Engineer: The site on MazF, an mRNA interferase from Methanococcus maripaludis, mixes exposed hydrophobic side chains with charges of both signs. How does a small helical binder cover the former while satisfying the latter?

Target: MFDRWNIYWIDLEPVIGSEQGKKRPSIIISRTELNEILPVLNIIPITTHKNGRIIYPNETLVPIEDTGLKNESIALCHQIRTVDKSRINNKIGTITNPIIQNSILESLKFQLELDSIE

Starting binder: DDDDDEDEEAMREFLKDPKRYKKTVREFFKMVLKLLKAQGVSDEDLEKVKEMMEKLIEARDEKALDALFQAYQKFDVKKIFKILEDFVKNQ

A model of the two together, with the target as the first chain:
């Protein structure tokens, strides 16, 4: 079952241009109930956080603690993608900390201007 | 595994435009204020933070903004206040 907030190795190839590619850790962000029914998922790719890399508001720092990741990482919310379930490989872990979960959602809201309706 | 380097550079270039800078920084400051409120910061202190943020937007202090991005990602409330207070003191 591909529950929301689970982290998997996901094969992102093929890609075009600046799309995040390769096989890499990715967060399931779509609703668990819909993941069960629909043939596709929405995911956010993760990259390793390197010294000096500025993390902008459309991105979230993801810690090692309680995630299963080997390194402090960045959730690239601007690279949110729809993938077929066949792209999913091994489970790495789950983001269980609600503070981190909320930060990722705030980064998505920033990227998509979801708070801009007036 | 360094595919995201272009994204960082593109965002820095994007923020060089004065209109994009102000809009982006105001949206980021809304995120900061949400964090501070969730961490129990008083309404009086939130108003002080808003005043300091307005000054930072007008000054376009890139170093202070970069430090705020980092402090926010670590949810470091004390560091956020220190950065803003130091910025205002040096104006």
């Amino acid at each position: 079952m591909f529950d929301r907030w689970n982290i998997y190795w996901i094969d992102l190839e093929p890609v075009i241009g600046s799309e995040q590619g390769k096989k890499r850790p990715s967060i399931i962000i779509s609703r668990t109930e819909l993941n069960e029914i629909l043939p596709v998922l929405n995911i956010i790719p993760i990259t390793t956080h390197k010294n000096g890399r500025i993390i902008y508001p459309n991105e979230t720092l993801v810690p090692i603690e309680d995630t299963g990741l080997k390194n402090e990482s960045i959730a690239l919310c601007h690279q949110i993608r729809t993938v077929d379930k066949s792209r999913i490989n091994n489970k790495i872990g789950t983001i269980t900390n609600p503070i981190i979960q909320n930060s990722i959602l705030e980064s998505l809201k920033f990227q998509l201007e979801l708070d801009s309706i007036e | 595994d360094d595919d995201d380097d272009e994204d960082e550079e593109a965002m820095r270039e994007f923020l060089k435009d004065p209109k994009r800078y102000k809009k982006t920084v105001r949206e980021f400051f809304k995120m900061v204020l949400k964090l501070l409120k969730a961490q129990g910061v008083s309404d009086e202190d939130l108003e002080k933070v808003k005043e300091m943020m307005e000054k930072l937007i007008e000054a376009r202090d890139e170093k202070a903004l970069d430090a705020l991005f980092q402090a926010y990602q670590k949810f470091d409330v004390k560091k956020i206040f220190k950065i803003l207070e130091d910025f205002v003191k040096n104006q």

Analyst: Every structure and outcome here is a prediction, with no measured affinity behind it. Edited residues belong to the binder, and the partners they touch belong to the target.

Engineer: Take K74R. Lys74, in helix 4, rests against Leu61.

Analyst: It is predicted to stabilize the complex and becomes the parent sequence. Arginine keeps that contact and adds a salt bridge to Glu72, probably through its longer reach.

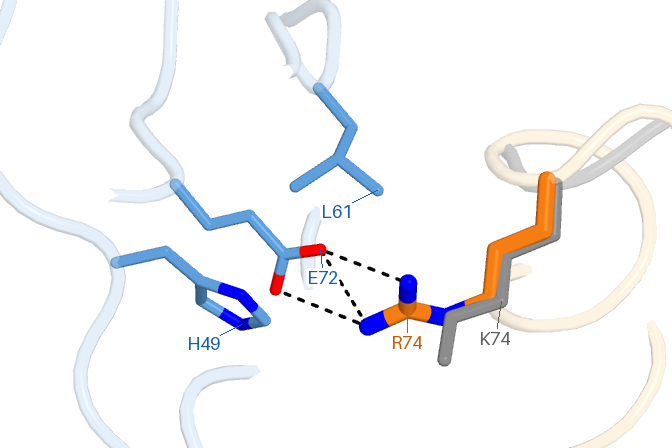
K74R near target His49, Leu61 and Glu72, with the old side chain gray, the new orange and target residues blue. In every panel, a dashed line is a polar contact in that particular model; the text goes by what most predictions agree on, which may be fewer bonds.

Engineer: What about D2S, E27R and M31F? Asp2 pairs with Lys50; in helix 2, Glu27 touches Phe110, and Met31 touches Pro57, Glu106 and Phe110.

Analyst: The design is computed to be neutral, so the parent stays. Arg27 gains a salt bridge to Asp115, but binder Lys34 loses its own, Ser2 releases Lys50, and Phe31 leaves Pro57. Gains and losses may cancel.

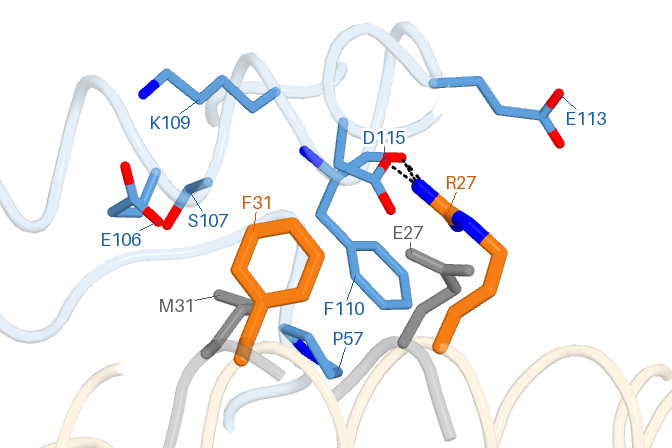
M31F and E27R near target Pro57, Glu106, Phe110 and Asp115.

Engineer: And D2T, E6D and Q73H? Asp2 pairs with Lys50, Glu6 hydrogen-bonds to Ser18, and Gln73 bonds to the backbone of Glu59 and Leu61.

Analyst: They are expected to hurt and are dropped. The first two contacts fade, and His73 bonds to the Ile55 backbone instead. A rigid ring probably cannot reproduce the amide's bonding geometry.

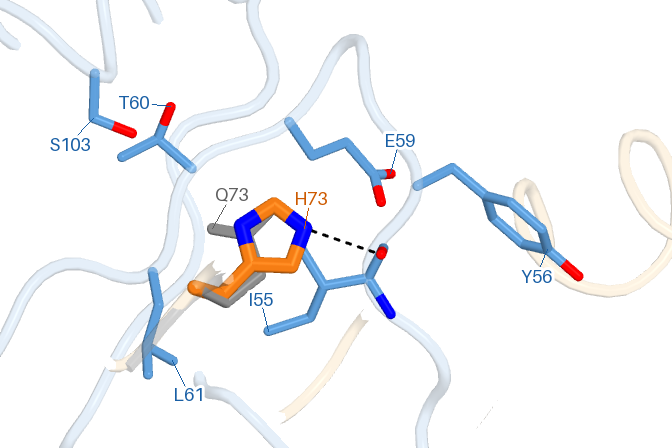
Q73H near target Ile55, Glu59 and Leu61.

Engineer: How do D7F, M11E and E27D fare? In helix 1, Asp7 bonds to His78 and Met11 lies against Tyr56; Glu27 touches Phe110.

Analyst: They are predicted to be severely damaging and are discarded. Phe7 trades the hydrogen bond for contact with Gln79. Glu11 sits near Glu59 and Asp27 near Glu113, suggesting repulsion between acids.

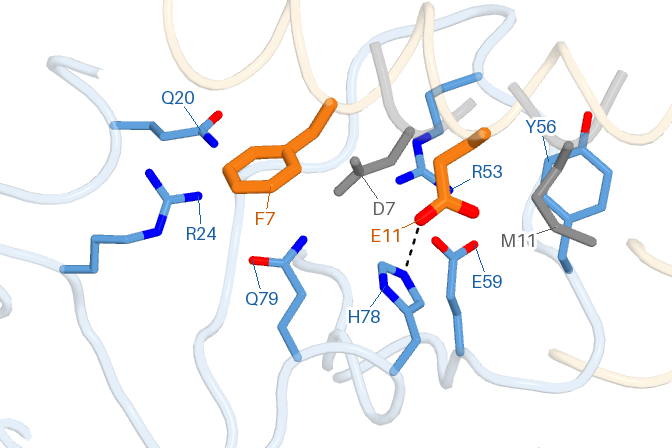
D7F and M11E near target Tyr56, Glu59, His78 and Gln79, with the old binder overlaid on the new pose.

Engineer: Consider D7N, E8D and Q73F. Asp7 holds His78, Glu8 touches Arg53 and bonds to the Ile54 backbone, and Gln73 has its backbone partners.

Analyst: This underperforms in silico, leaving the parent unchanged. Asn7 bonds to Asn58 and Glu59, and Asp8 to Tyr56. Phenylalanine cannot make glutamine's hydrogen bonds, a plausible source of the cost.

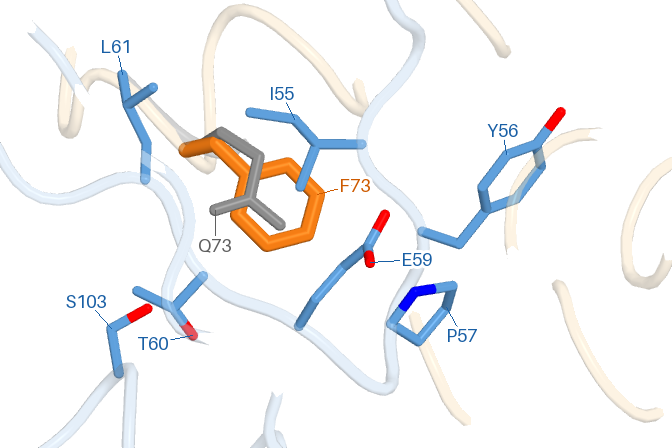
Q73F near target Ile55, Tyr56, Glu59 and Leu61.

Engineer: What of E8I, R74I and F75L? Glu8 bonds to Ile54, Arg74 pairs with Glu72, and Phe75, in a loop, covers Ile99, Ile100 and Ser103.

Analyst: The set is computed to be strongly unfavorable and is rejected. Both polar links vanish, and Leu75 reaches only Ile99; any of these losses could contribute.

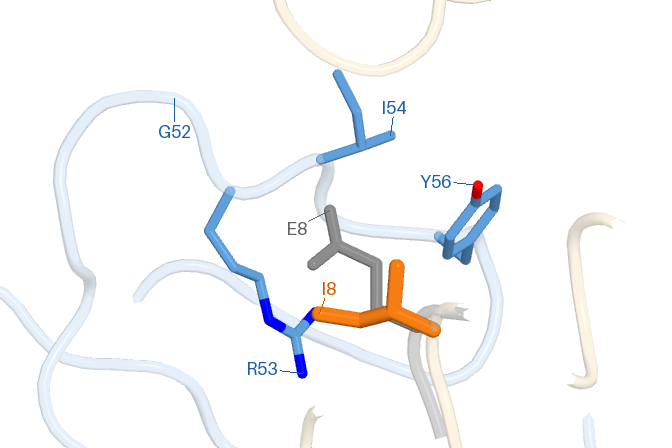
E8I near target Arg53, Ile54 and Tyr56.

Engineer: And R74I alone, replacing the arginine that meets Leu61 and Glu72?

Analyst: It is predicted to destabilize the complex, so arginine stays. Short, uncharged isoleucine loses the salt bridge and hardly reaches Leu61. The penalty is smaller than before, implying that E8I, F75L or both add harm.

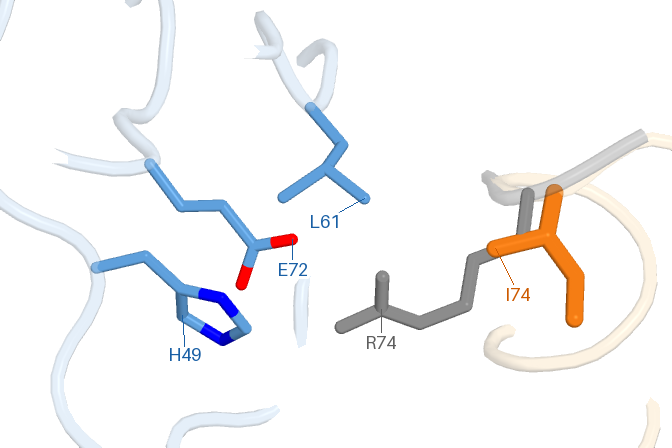
R74I near target His49, Leu61 and Glu72.

Engineer: How about D1S, E6D and K23Q? Asp1 pairs with Arg24, Glu6 bonds to Ser18, and Lys23 pairs with Glu113.

Analyst: They are predicted to be tolerated, though not adopted. All these links fade, so they seem dispensable, perhaps because water competes for exposed polar groups.

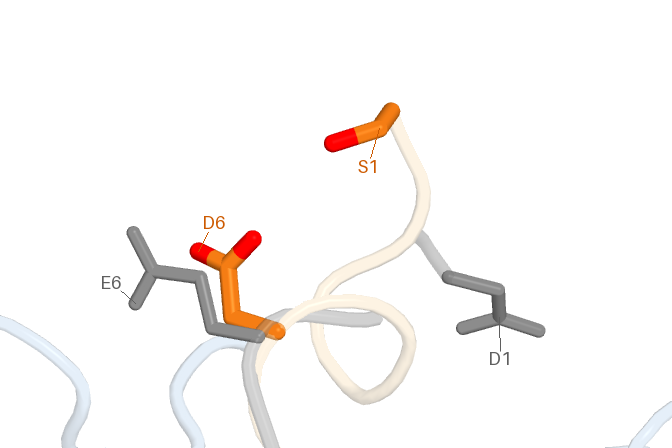
D1S and E6D, with the old binder overlaid on the new pose and no target residue close enough to draw.

Engineer: Take D7Y, M53R and D66I. Asp7 bonds to His78, Met53 has no stable partner, and Asp66 lies against Ile54.

Analyst: This outperforms in silico and becomes the parent. Tyr7 nestles among Arg53, Tyr56, Glu59 and His78, bonding to Asn58 and Glu59. Ile66 offers Ile54 a hydrophobic neighbor in place of a charge, while binder Arg53 stays off the interface. Both new pairings look suitable, but credit cannot be divided.

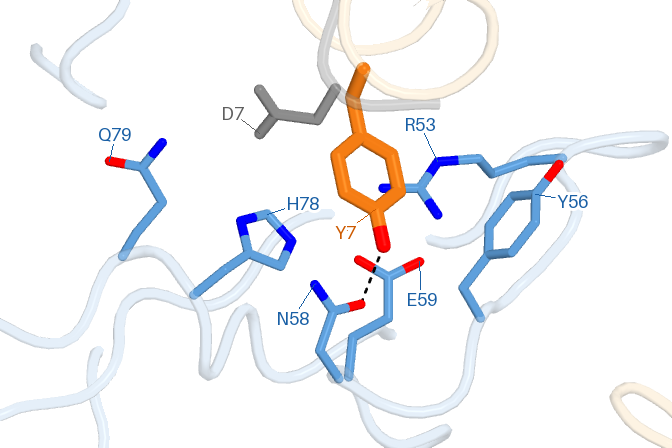
D7Y near target Arg53, Tyr56, Asn58, Glu59 and His78.

Engineer: What about D1E, Y7W and K30Y? Asp1 now pairs with Lys50, Tyr7 bonds to Asn58 and Glu59, and Lys30 to the Asp115 backbone.

Analyst: They are computed to be unfavorable and go no further. Glu1 only grazes Lys50, Tyr30 merely leans on Asp115, and Trp7 retains just His78. Its bulkier ring, lacking a hydroxyl, may fit poorly.

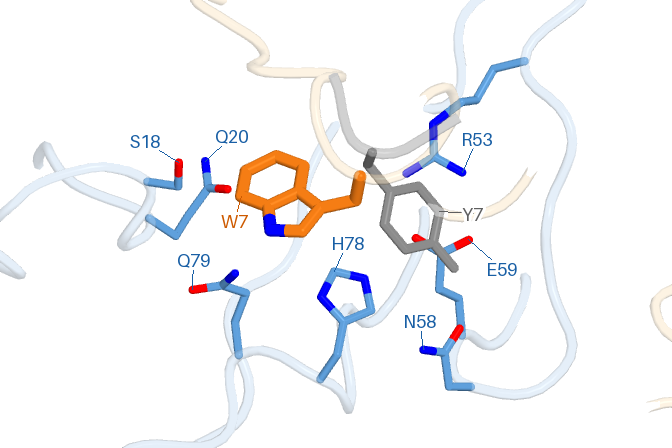
Y7W near target Asn58, Glu59 and His78.

Engineer: And E8D, F14M and E62I? Glu8 touches Arg53 and the Ile54 backbone; Phe14 and Glu62 have no lasting target contact.

Analyst: They are expected to help, giving a new parent. Asp8 bonds to Tyr56, while Met14 and Ile62 remain without partners. E8D also occurs in an earlier design that underperforms, and the contacts alone do not explain this gain.

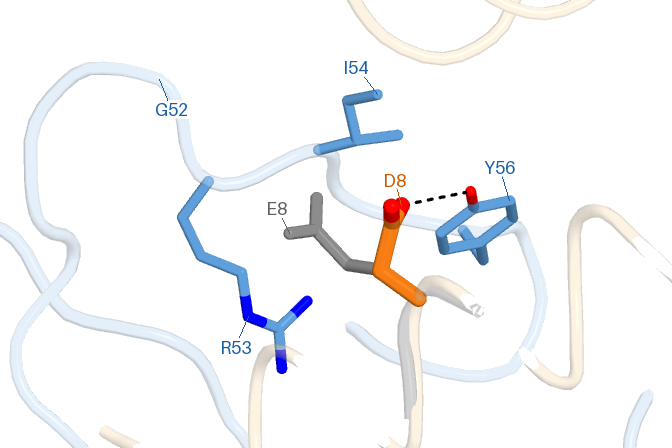
E8D near target Arg53, Ile54 and Tyr56.

Engineer: Consider E6Q, K34V and F75H. Glu6 grazes Ser18, Lys34 pairs with Glu106 and Asp115 but sits near Lys109, and Phe75 covers Ile99, Ile100 and Ser103.

Analyst: No change is predicted, and the parent stands. Gln6 has no partner, and His75 bonds to Ser103. Val34 sheds the salt bridges but also the like-charge neighbor, possibly an even trade.

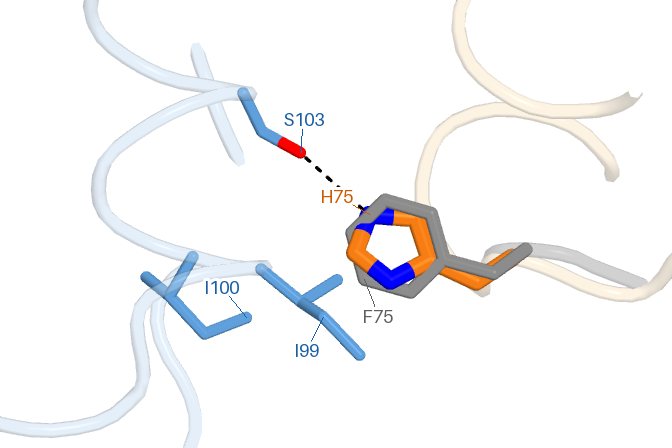
F75H near target Ile99, Ile100 and Ser103.

Engineer: What of K23N, Q70F and R74Q? Lys23 pairs with Glu113, Gln70 touches Ile54 and bonds to the Ile55 backbone, and Arg74 pairs with Glu72.

Analyst: They are expected to hurt badly and are dropped. Asn23 and Phe70 lose their partners, and Gln74 scarcely touches Leu61. Since K23Q is tolerated, the helix 4 losses are likelier causes.

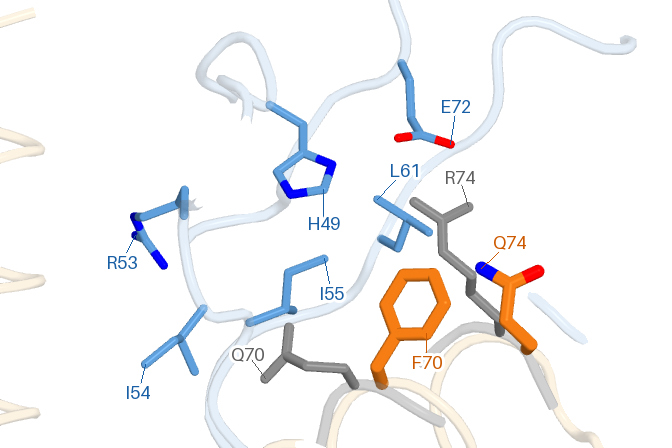
Q70F and R74Q near target Ile54, Ile55, Leu61 and Glu72.

Engineer: How do M11S, Y72Q and R74L fare? Met11 rests on Tyr56, binder Tyr72 brushes Ser103 and Glu106, and Arg74 meets Leu61 and target Glu72.

Analyst: They are predicted to destabilize the complex greatly, so the parent remains. Ser11 still touches Tyr56 and Gln72 brushes Glu106, but Leu74 abandons both partners. Binder Tyr7 also slips off Arg53 and Tyr56, suggesting wider disruption.

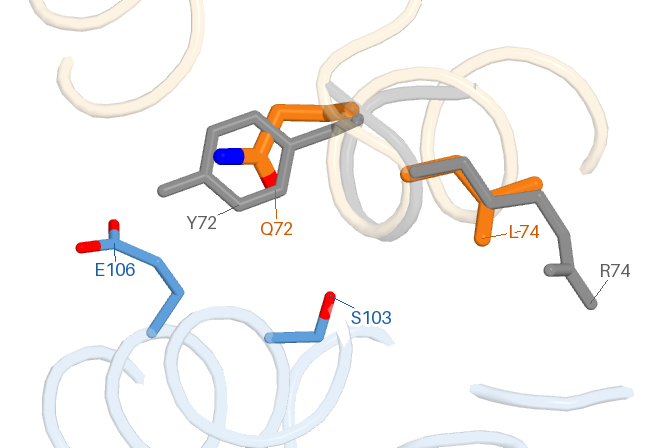
R74L and Y72Q near target Ser103 and Glu106, with the old binder overlaid on the new pose.

Engineer: And M11I, K23Y and I66L? Those positions meet Tyr56, Glu113 and Ile54, respectively.

Analyst: The design is predicted to be damaging and is set aside. Ile11 keeps Tyr56, Tyr23 hydrogen-bonds to Glu113, and Leu66 shifts from Ile54 to Tyr56. Shape may matter here as well as hydrophobicity.

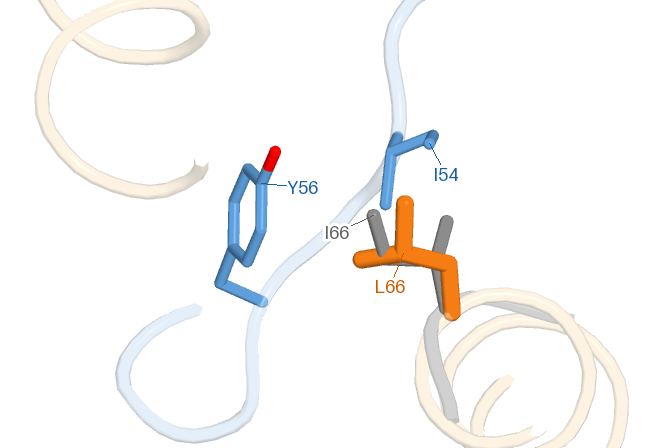
I66L near target Ile54 and Tyr56.

Engineer: Take Y7Q, K23H and K34H. Tyr7 bonds to Asn58 amid Arg53, Tyr56, Glu59 and His78; the lysines pair with Glu113, Glu106 and Asp115.

Analyst: This matches the parent in silico without replacing it. Gln7 bonds to Asn58 and Glu59, His23 to Glu113, and His34 to Glu106. Hydrogen bonds apparently can substitute for the ring and salt bridges.

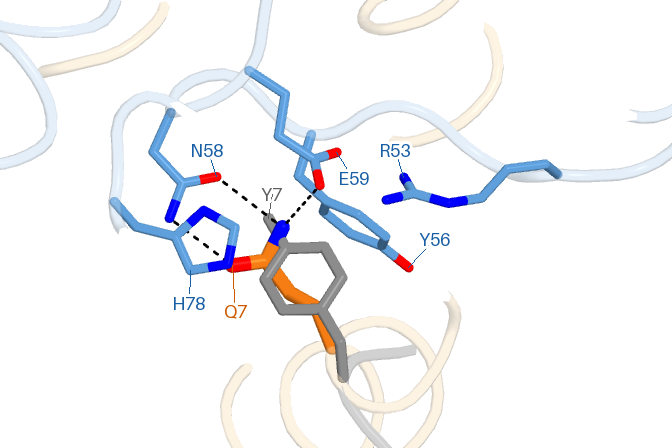
Y7Q near target Asn58, Glu59 and His78.

Engineer: What about D4E? Asp4 lies against Arg53 and pairs with it.

Analyst: It is predicted to be tolerated, with no gain, so aspartate stays. Glu4 keeps the salt bridge, suggesting that either length serves.

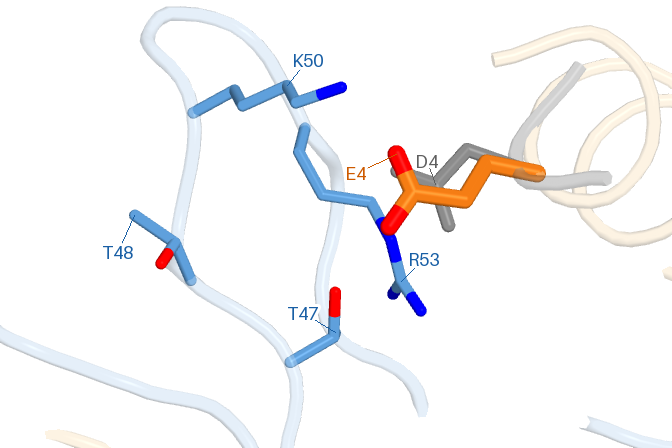
D4E near target Lys50 and Arg53.

Engineer: Which design is best overall?

Analyst: The one carrying K74R, D7Y, M53R, D66I, E8D, F14M and E62I. It far outperforms the start in silico, with a confidently predicted interface.

Final binder: DDDDDEYDEAMREMLKDPKRYKKTVREFFKMVLKLLKAQGVSDEDLEKVKEMREKLIEARDIKALIALFQAYQRFDVKKIFKILEDFVKNQ

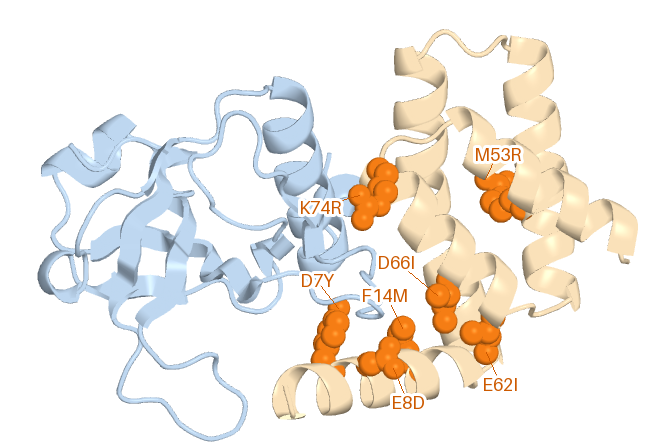
The final complex, with the target pale blue, the binder pale orange and side chains changed from the start as orange spheres.

Engineer: So what does this target want?

Analyst: The predictions most clearly favor arginine at binder position 74, reaching target Leu61 and Glu72. With less certainty, they favor glutamines at 70 and 73 for the target's exposed backbone, and tyrosine or glutamine at 7 for Asn58 and Glu59. The binder's hydrophobic Met11, Phe28, Met31, Ile66 and Phe69 cover target Ile54, Tyr56, Pro57 and Phe110, though none is tested alone. The binder's salt bridges at 1, 23 and 34 look negotiable. The predictions argue against uncharged residues at 74 and, from combined edits only, against rings at 70 or 73, phenylalanine or tryptophan at 7, and an acid at 11 beside target Glu59.